Binder recognition of a thioredoxin domain-containing protein

A binder meeting a surface that mixes hydrocarbon with charge has two chemical tasks: to cover the nonpolar groups, and to replace the water it strips from the polar ones. Such a surface is presented by a thioredoxin domain-containing protein from unclassified Ignavibacteria, approached here with a helical minibinder of 90 residues. All structures and outcomes are computed, reflecting how a model judges each predicted interface, and none is measured.

Target sequence: MLSLTIIFSYAPGCGSPFTKNEKINASFNLINQDSSEVIFPDDFNHKVIVIGFIYTNCPDICPLTVHNMKLIQEKMKKEQKGGVEFVALSFDPERDKPYILKQYAGIREINLSNFNFLTGKKTEIDSLLNIMHVYAFPDDTTTGPGGEEFYYMTHTDRITLIDKEGKIREDYSGSHADLDKLLNDIISLL

Starting binder: MKFLKKLLKSKRIREKLKKIIKRLKKLDPIPAFNFLSSREDLKLELGFSEEDSKKLAREFREENKEKIRKDPEAIRKILKDLEKDVERYR

Folding the sequences together gives this model.
Amino acid sequence: MLSLTIIFSYAPGCGSPFTKNEKINASFNLINQDSSEVIFPDDFNHKVIVIGFIYTNCPDICPLTVHNMKLIQEKMKKEQKGGVEFVALSFDPERDKPYILKQYAGIREINLSNFNFLTGKKTEIDSLLNIMHVYAFPDDTTTGPGGEEFYYMTHTDRITLIDKEGKIREDYSGSHADLDKLLNDIISLL
Amino acid sequence: MKFLKKLLKSKRIREKLKKIIKRLKKLDPIPAFNFLSSREDLKLELGFSEEDSKKLAREFREENKEKIRKDPEAIRKILKDLEKDVERYR
Repeated sequence: MLSLTIIFSYAPGCGSPFTKNEKINASFNLINQDSSEVIFPDDFNHKVIVIGFIYTNCPDICPLTVHNMKLIQEKMKKEQKGGVEFVALSFDPERDKPYILKQYAGIREINLSNFNFLTGKKTEIDSLLNIMHVYAFPDDTTTGPGGEEFYYMTHTDRITLIDKEGKIREDYSGSHADLDKLLNDIISLL
Repeated sequence: MKFLKKLLKSKRIREKLKKIIKRLKKLDPIPAFNFLSSREDLKLELGFSEEDSKKLAREFREENKEKIRKDPEAIRKILKDLEKDVERYR
């Protein structure tokens, strides 16, 4: 009985192009590239959030995800549209310290005025990833002579759109996002 | 770096590498190594073709990964040598 109602309300909001309407009911204490505390999603209240998931040792997919987010940011600035926050959440805080994230953003010429690269305690990050249904785990691990682990990670390739009320509205491929659709969807939520 | 030397014949590529090397020299060693080992970064930030980016990133990583693993600071000399190679072609 109840599942029939859920199935038929699966396109949230009558006439909505979005497939999701899932509220984030928790707050996460994170740290950005400038070592400043960020409470996610609370510090971006009243903004549309475009969030991607990265680690700096990612050879191919993460640079493309970040680049796609940068292109959207540039397009919105060119069209003089505000009210959006871009977030790149690291799921590898052991290696991705704030200064590393700042270097990562800097070499890619990311405008950090409304773009935060987030790291923090692994427990906080893992809790947020779980709520967002994002997974990441070590893969292809190699140990160097000094005992350091040299590893890649298998992870969800995703950009997620969160509306101004903190509700998850849509997921996109991080590396292969339809940028026109993503841009139009952001604007529709402003 | 055999494939890199082939690419250095292009003035456009030399100019892009010259600019990025200056910026990479200011990074911590592992981030700098990772940038040049990334096919997508070479394509997106330097404008190399998909094929050139793939070959250069693989060549750079494979020739240097063990050296960098043993001594990350080795990237400093690698970048300095790369800078000299770029300057030779003007």

At the outset, the binder's second and third helices and the loop between them lie against the target helix bearing Ile100, Gln103 and Ile107. The binder's fourth helix meets target Asp60, Pro63, Leu64, His67 and Arg108. Each design is made from, and compared with, the current lead, which is initially the starting binder.

1. A change is made to the binder: Arg39 to Lys, in the fourth helix, where the arginine only grazes target Asp60. The predicted outcome for binding is an improvement. Lysine keeps the positive charge and the same marginal contact, while binder Asp28 loses a hydrogen bond to target Tyr99. These contacts do not explain the gain. The design becomes the current lead.

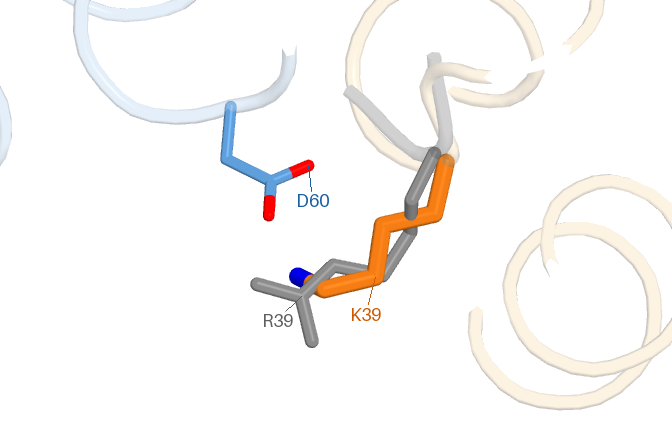
Arg39 to Lys beside target Asp60, with the old side chain gray, the new one orange and target residues blue, as in all the close-ups. Throughout, dashed lines are the polar contacts of just the one model drawn; the discussion ignores those that don't recur across predictions.

2. Binder Phe35, in the third helix, rests against target Ile107. Editing Phe35 to Tyr makes predicted binding weaker. Tyrosine still meets Ile107 and also reaches target Arg108, but its hydroxyl finds no evident hydrogen-bond partner on the target. The cost of shielding that polar group from water may outweigh the added contact. Phenylalanine stays.

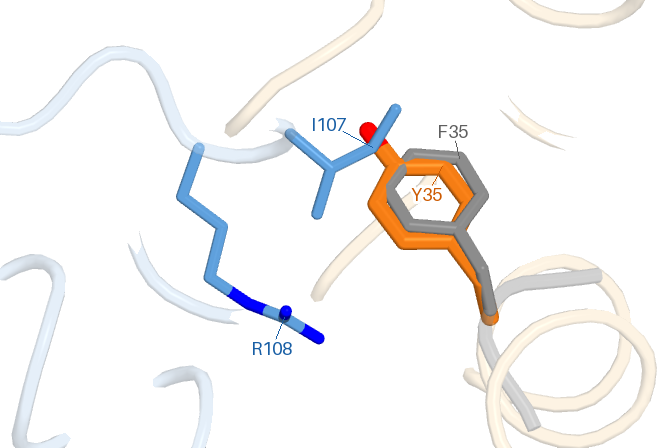
Phe35 to Tyr, with target Ile107 and Arg108.

3. Two binder edits come together, Asp41 to Ser and Arg88 to Lys. Asp41, in the fourth helix, touches target Pro63 and forms a salt bridge with Arg108; Arg88, in the sixth, has no steady contact with the target. In a word, the prediction is better. Ser41 hydrogen-bonds to Arg108, and Lys88 remains uninvolved. The backbone of binder Lys39 and Glu40 now hydrogen-bonds to target Asp60, although binder Leu27 and Arg69 lose packing contacts. A small, neutral serine may let the helix settle nearer that carboxylate, but neither edit is tested alone. Both enter the current lead.

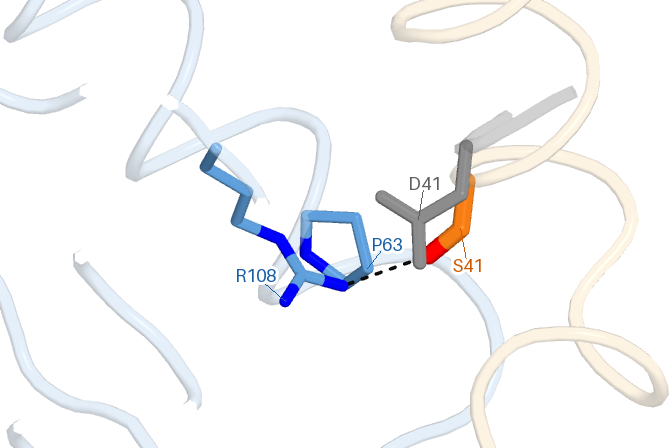
Asp41 to Ser, with target Pro63 and Arg108.

4. Binder Pro31, in the third helix, touches target Ile100. The outcome of Pro31 to Leu for engagement of the target is a large predicted improvement. Leucine extends into a pocket formed by target Thr56, Ile100, Gln103 and Tyr104, probably burying nonpolar surface that the compact proline ring cannot reach. Elsewhere, binder Leu27 regains target Ile107, Ile30 meets target Phe150 and Ser38 hydrogen-bonds to target Asp60, while a few contacts lapse, including a hydrogen bond from binder Asp28 to target Gln103. Leu31 is carried forward.

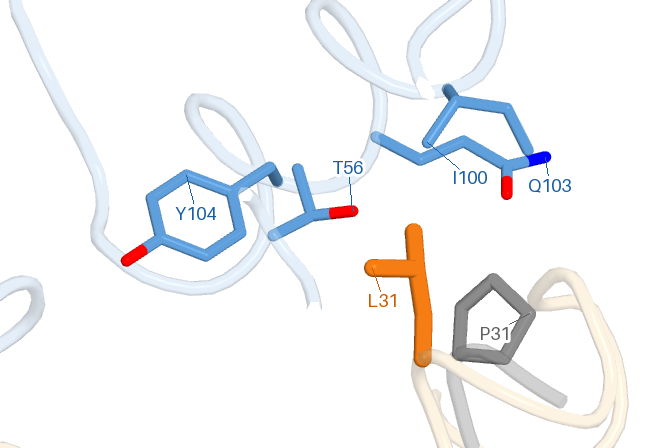
Pro31 to Leu, with target Thr56, Ile100, Gln103 and Tyr104.

5. The binder next undergoes the edit Leu31 to Tyr, replacing the side chain held among target Thr56, Ile100, Gln103 and Tyr104. The expected outcome for binding is a steep decline. The model can no longer place the binder reliably, so no new contacts can be described. A long, rigid ring ending in a hydroxyl plausibly exceeds what this pocket can hold. The current lead keeps leucine.

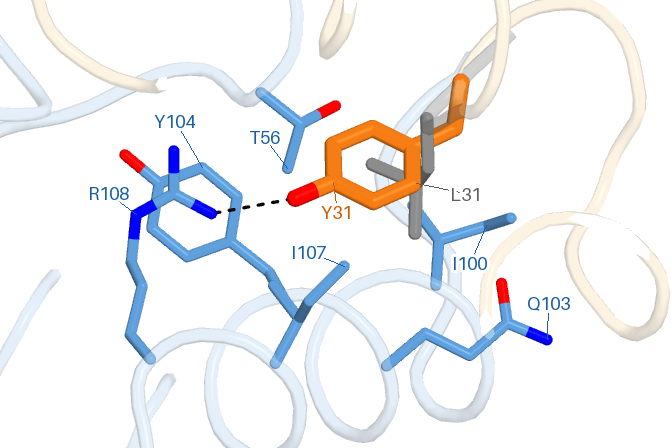
Leu31 to Tyr, with target Thr56, Ile100, Gln103, Tyr104, Ile107 and Arg108.

6. Binder Arg23, in the second helix, lies along target Ile107, hydrogen-bonds to the backbone of Gly106 and forms a salt bridge with Glu109. Arg23 to Gln leaves predicted binding essentially no different. Glutamine keeps only the Ile107 contact. The lost polar interactions may be worth little on balance, as often happens where water competes for the same groups. The edit is not adopted.

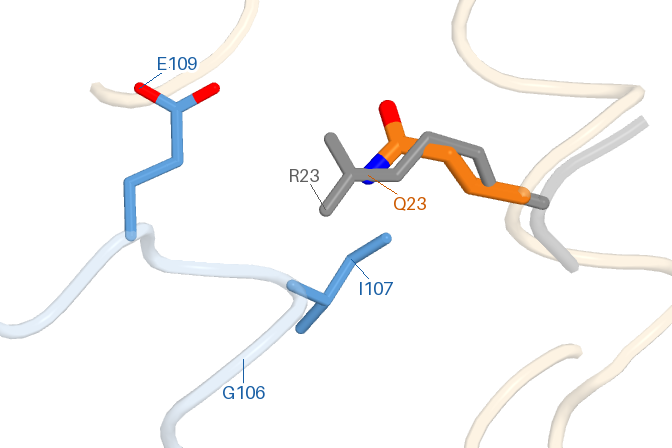
Arg23 to Gln, with target Gly106, Ile107 and Glu109.

7. Leu27 to Ala is paired with Leu44 to Tyr. Binder Leu27, in the loop after the second helix, covers target Gln103 and Ile107; binder Leu44, in the fourth helix, covers target Leu64 and His67. The computed verdict, in a word, is worse. Alanine scarcely reaches its former partners, while tyrosine keeps those of Leu44. Binder Ile20 and Arg23 also lose their packing against target Ile107, though Leu31 gains some. Thinner coverage of Ile107 is a plausible cause, but the tyrosine could contribute. Both leucines stay.

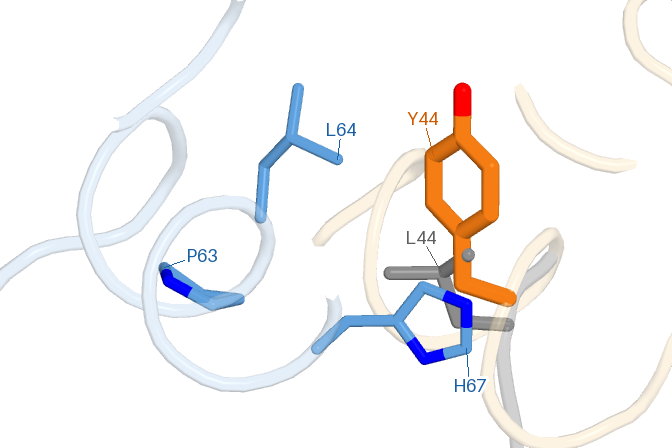
Leu44 to Tyr, with target Pro63, Leu64 and His67.

8. Binder Lys26, in the second helix, only brushes target Gln103. For engagement of the target, Lys26 to Arg is predicted to bring no real change. Arginine is equally peripheral, so its extra capacity for hydrogen bonding apparently goes unused. The current lead stands.

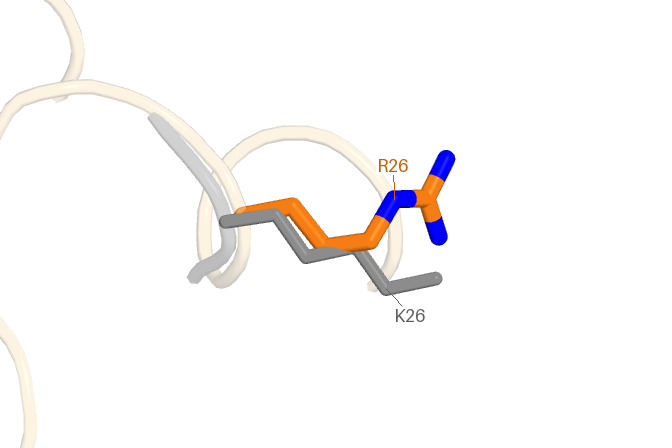
Lys26 to Arg, with no target residue near enough to be drawn.

9. The binder's fifth helix receives the edit Arg69 to Lys, at a position where arginine leans on target Phe150. The modelled outcome for binding is little or no change. Lysine lies against the neighboring Glu149 instead. This target loop seems to accept either long, positive side chain, with one contact standing in for the other. Arg69 is retained.

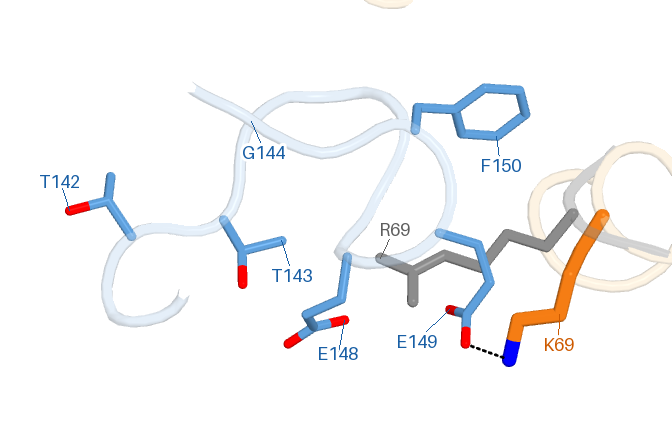
Arg69 to Lys, with the target loop that includes Glu148, Glu149 and Phe150.

10. Leu31 to Tyr is now combined with Lys65 to Leu. Binder Leu31 occupies the pocket beside target Ile100 and Tyr104, while Lys65, in the fifth helix, just reaches target Phe150. Together the edits make predicted binding much weaker. No dependable arrangement of the complex emerges. Since Tyr31 alone does the same in design 5, it is probably enough to explain the result, and Leu65 offers no visible rescue. Neither edit is kept.

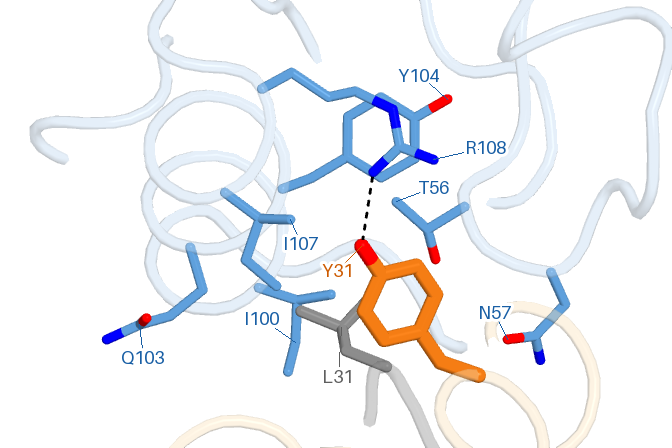
Leu31 to Tyr, with nearby target residues including Thr56, Ile100, Gln103 and Tyr104.

11. Binder Ser38, in the loop before the fourth helix, hydrogen-bonds to target Asp60 and to the backbone of Pro59. Summed up briefly, the prediction for Ser38 to Arg is far worse. Arginine lies against Pro59 and bonds to the backbone of target Asn57 and Cys58, but forms no salt bridge with Asp60. Binder Lys39 and Glu40 lose their backbone bonds to that aspartate, and Leu31 loses target Thr56. The bulky side chain probably pries apart a closely fitted junction. Serine stays.

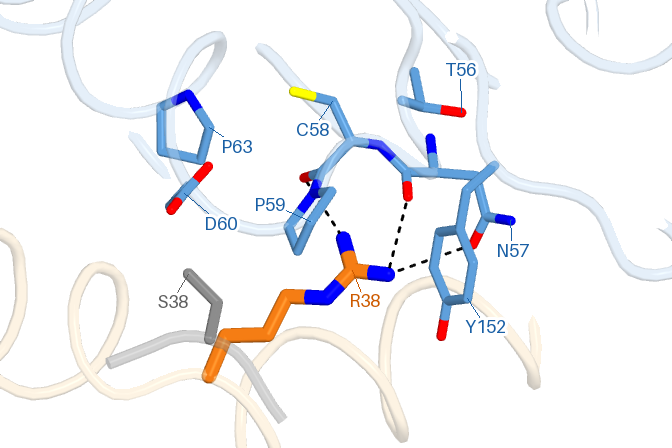
Ser38 to Arg, with nearby target residues including Asn57, Cys58, Pro59 and Asp60.

12. The binder takes two edits, Arg23 to Tyr and Asp28 to Gly. Arg23 engages target Gly106, Ile107 and Glu109; Asp28, in a loop, touches target Ile100 and bonds through its backbone to Gln103. The predicted outcome for engagement of the target is a heavy loss. The binder's position becomes too uncertain to read. Design 6 suggests that arginine's polar contacts are dispensable, which leaves tyrosine's bulk, glycine's flexibility or both as likely causes. The pair is set aside.

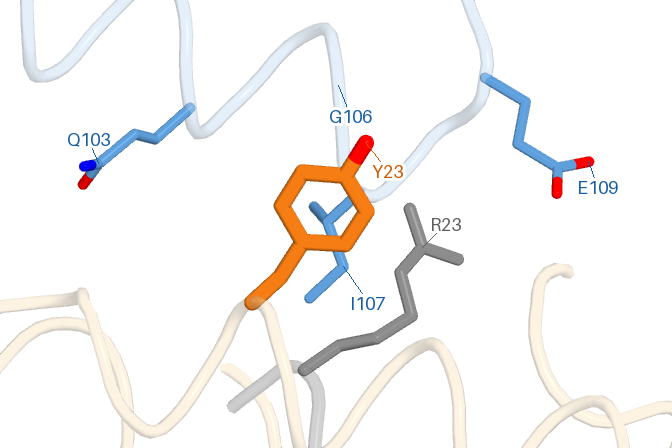
Arg23 to Tyr, with target Gln103, Gly106, Ile107 and Glu109.

13. A change is made in the binder's third helix: Ile30 to Leu, where isoleucine touches target Phe150. The expected outcome for binding is no appreciable change. Leucine gives up Phe150 and merely skims target Arg95, suggesting that this nonpolar contact adds little. The current lead keeps Ile30.

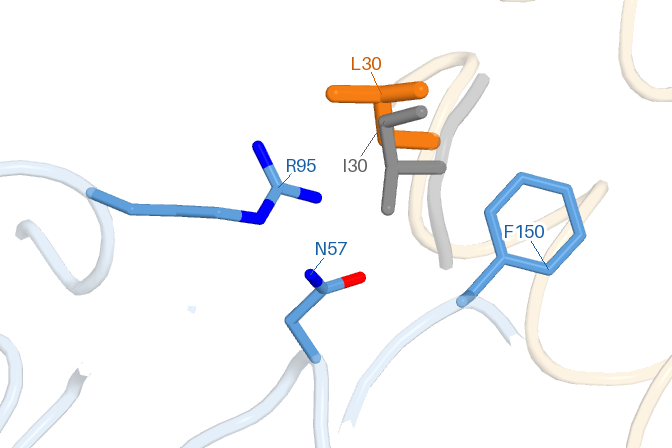
Ile30 to Leu, with target Asn57, Arg95 and Phe150.

14. Binder Glu40, early in the fourth helix, lies against target Asp60 and Leu64 and hydrogen-bonds to Asp60 through its backbone. Glu40 to Asn makes predicted binding about the same. Asparagine preserves that bond and the Leu64 contact, and adds a hydrogen bond to the backbone of Asp60. Neither the extra bond nor the removal of a negative charge near the aspartate appears to yield a net benefit. Glutamate stays.

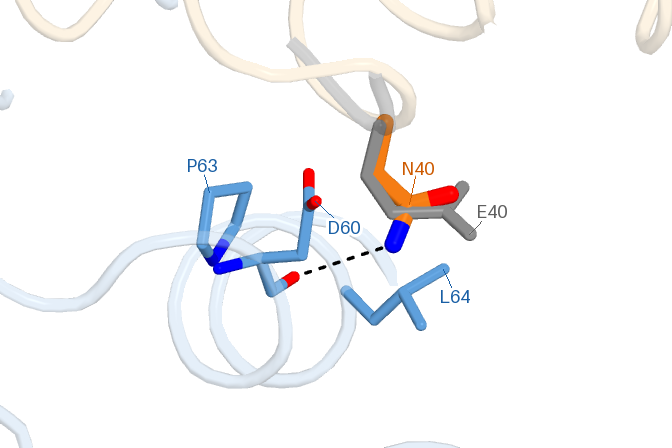
Glu40 to Asn, with target Asp60, Pro63 and Leu64.

15. Leu31 to Ile accompanies Glu40 to Arg. Binder Leu31 contacts target Thr56, Ile100, Gln103 and Tyr104, while Glu40 meets target Asp60 and Leu64. Put briefly, the modelled result is much worse. Isoleucine, which branches closer to the backbone, misses Gln103. Arg40 still touches Asp60 and Leu64, but both it and binder Lys39 lose their backbone bonds to the aspartate. A poorer pocket fit, a disturbed helix end or both could be responsible. Neither edit is carried forward.

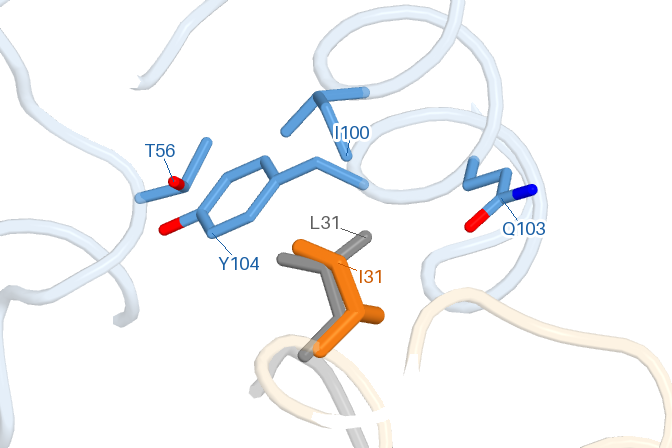
Leu31 to Ile, with target Thr56, Ile100, Gln103 and Tyr104.

16. Glu40 to Val replaces the binder's acidic side chain beside target Asp60 and Leu64. Its predicted outcome for engagement of the target is no meaningful change. Valine keeps both contacts and the backbone bond to Asp60, and also touches target Pro63. Glutamate, asparagine and valine all preserve that bond and fare alike, which suggests that the backbone matters more here than the side chain. The current lead is unchanged.

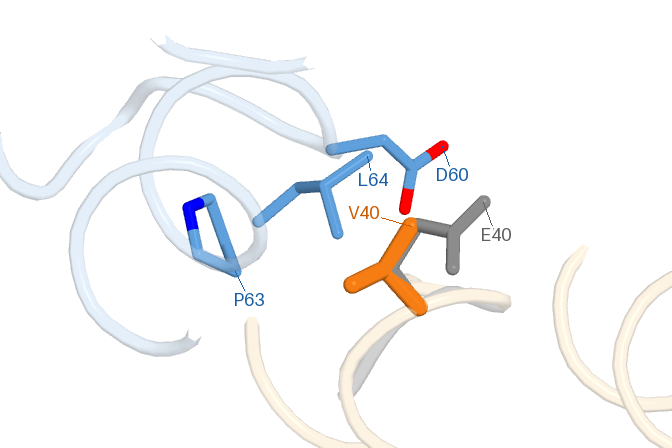
Glu40 to Val, with target Asp60, Pro63 and Leu64.

The best design overall is design 4, which carries Pro31 to Leu, Arg39 to Lys, Asp41 to Ser and Arg88 to Lys. Its interface is modelled with confidence, and its predicted binding is far better than that of the starting binder.

Its sequence: MKFLKKLLKSKRIREKLKKIIKRLKKLDPILAFNFLSSKESLKLELGFSEEDSKKLAREFREENKEKIRKDPEAIRKILKDLEKDVEKYR

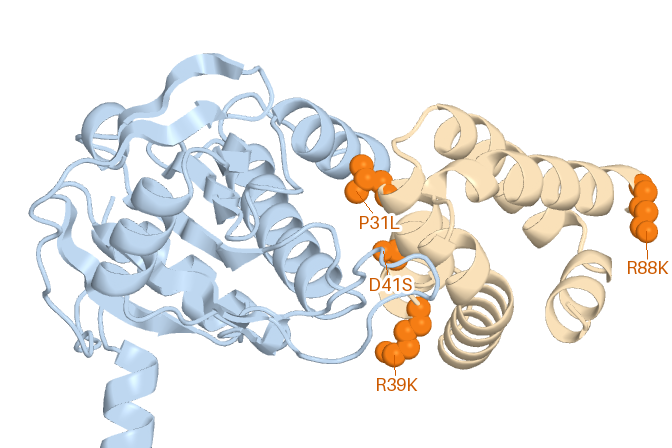
The whole final complex, with the target pale blue, the binder pale orange and the side chains that differ from the start as orange spheres.

Against this target, the predictions favor above all a leucine at binder position 31, fitted among target Thr56, Ile100, Gln103 and Tyr104. Proline appears to underfill the pocket and tyrosine to overfill it. Around this anchor, the favored design covers target Ile107 with binder Ile20, Leu24, Leu27 and Phe35, the last preferred to tyrosine, and sets Leu44 against target Leu64 and His67.

The predictions also favor a close polar fit at target Asp60, made by a small hydrogen-bonding residue at binder position 38 and the backbone of positions 39 and 40. Lysine is preferred to arginine at 39, and serine at 41, facing target Arg108, belongs to a favorable pair of edits. Binder positions 23, 26, 30, 40 and 69 each tolerate some substitution. Combinations that shrink Leu27, put glycine at 28 or place isoleucine at 31 warrant caution, although those edits are never isolated. What the predictions most clearly advise against is tyrosine in the pocket, and arginine at 38, where an opposite charge does not make up for the lost fit around Asp60.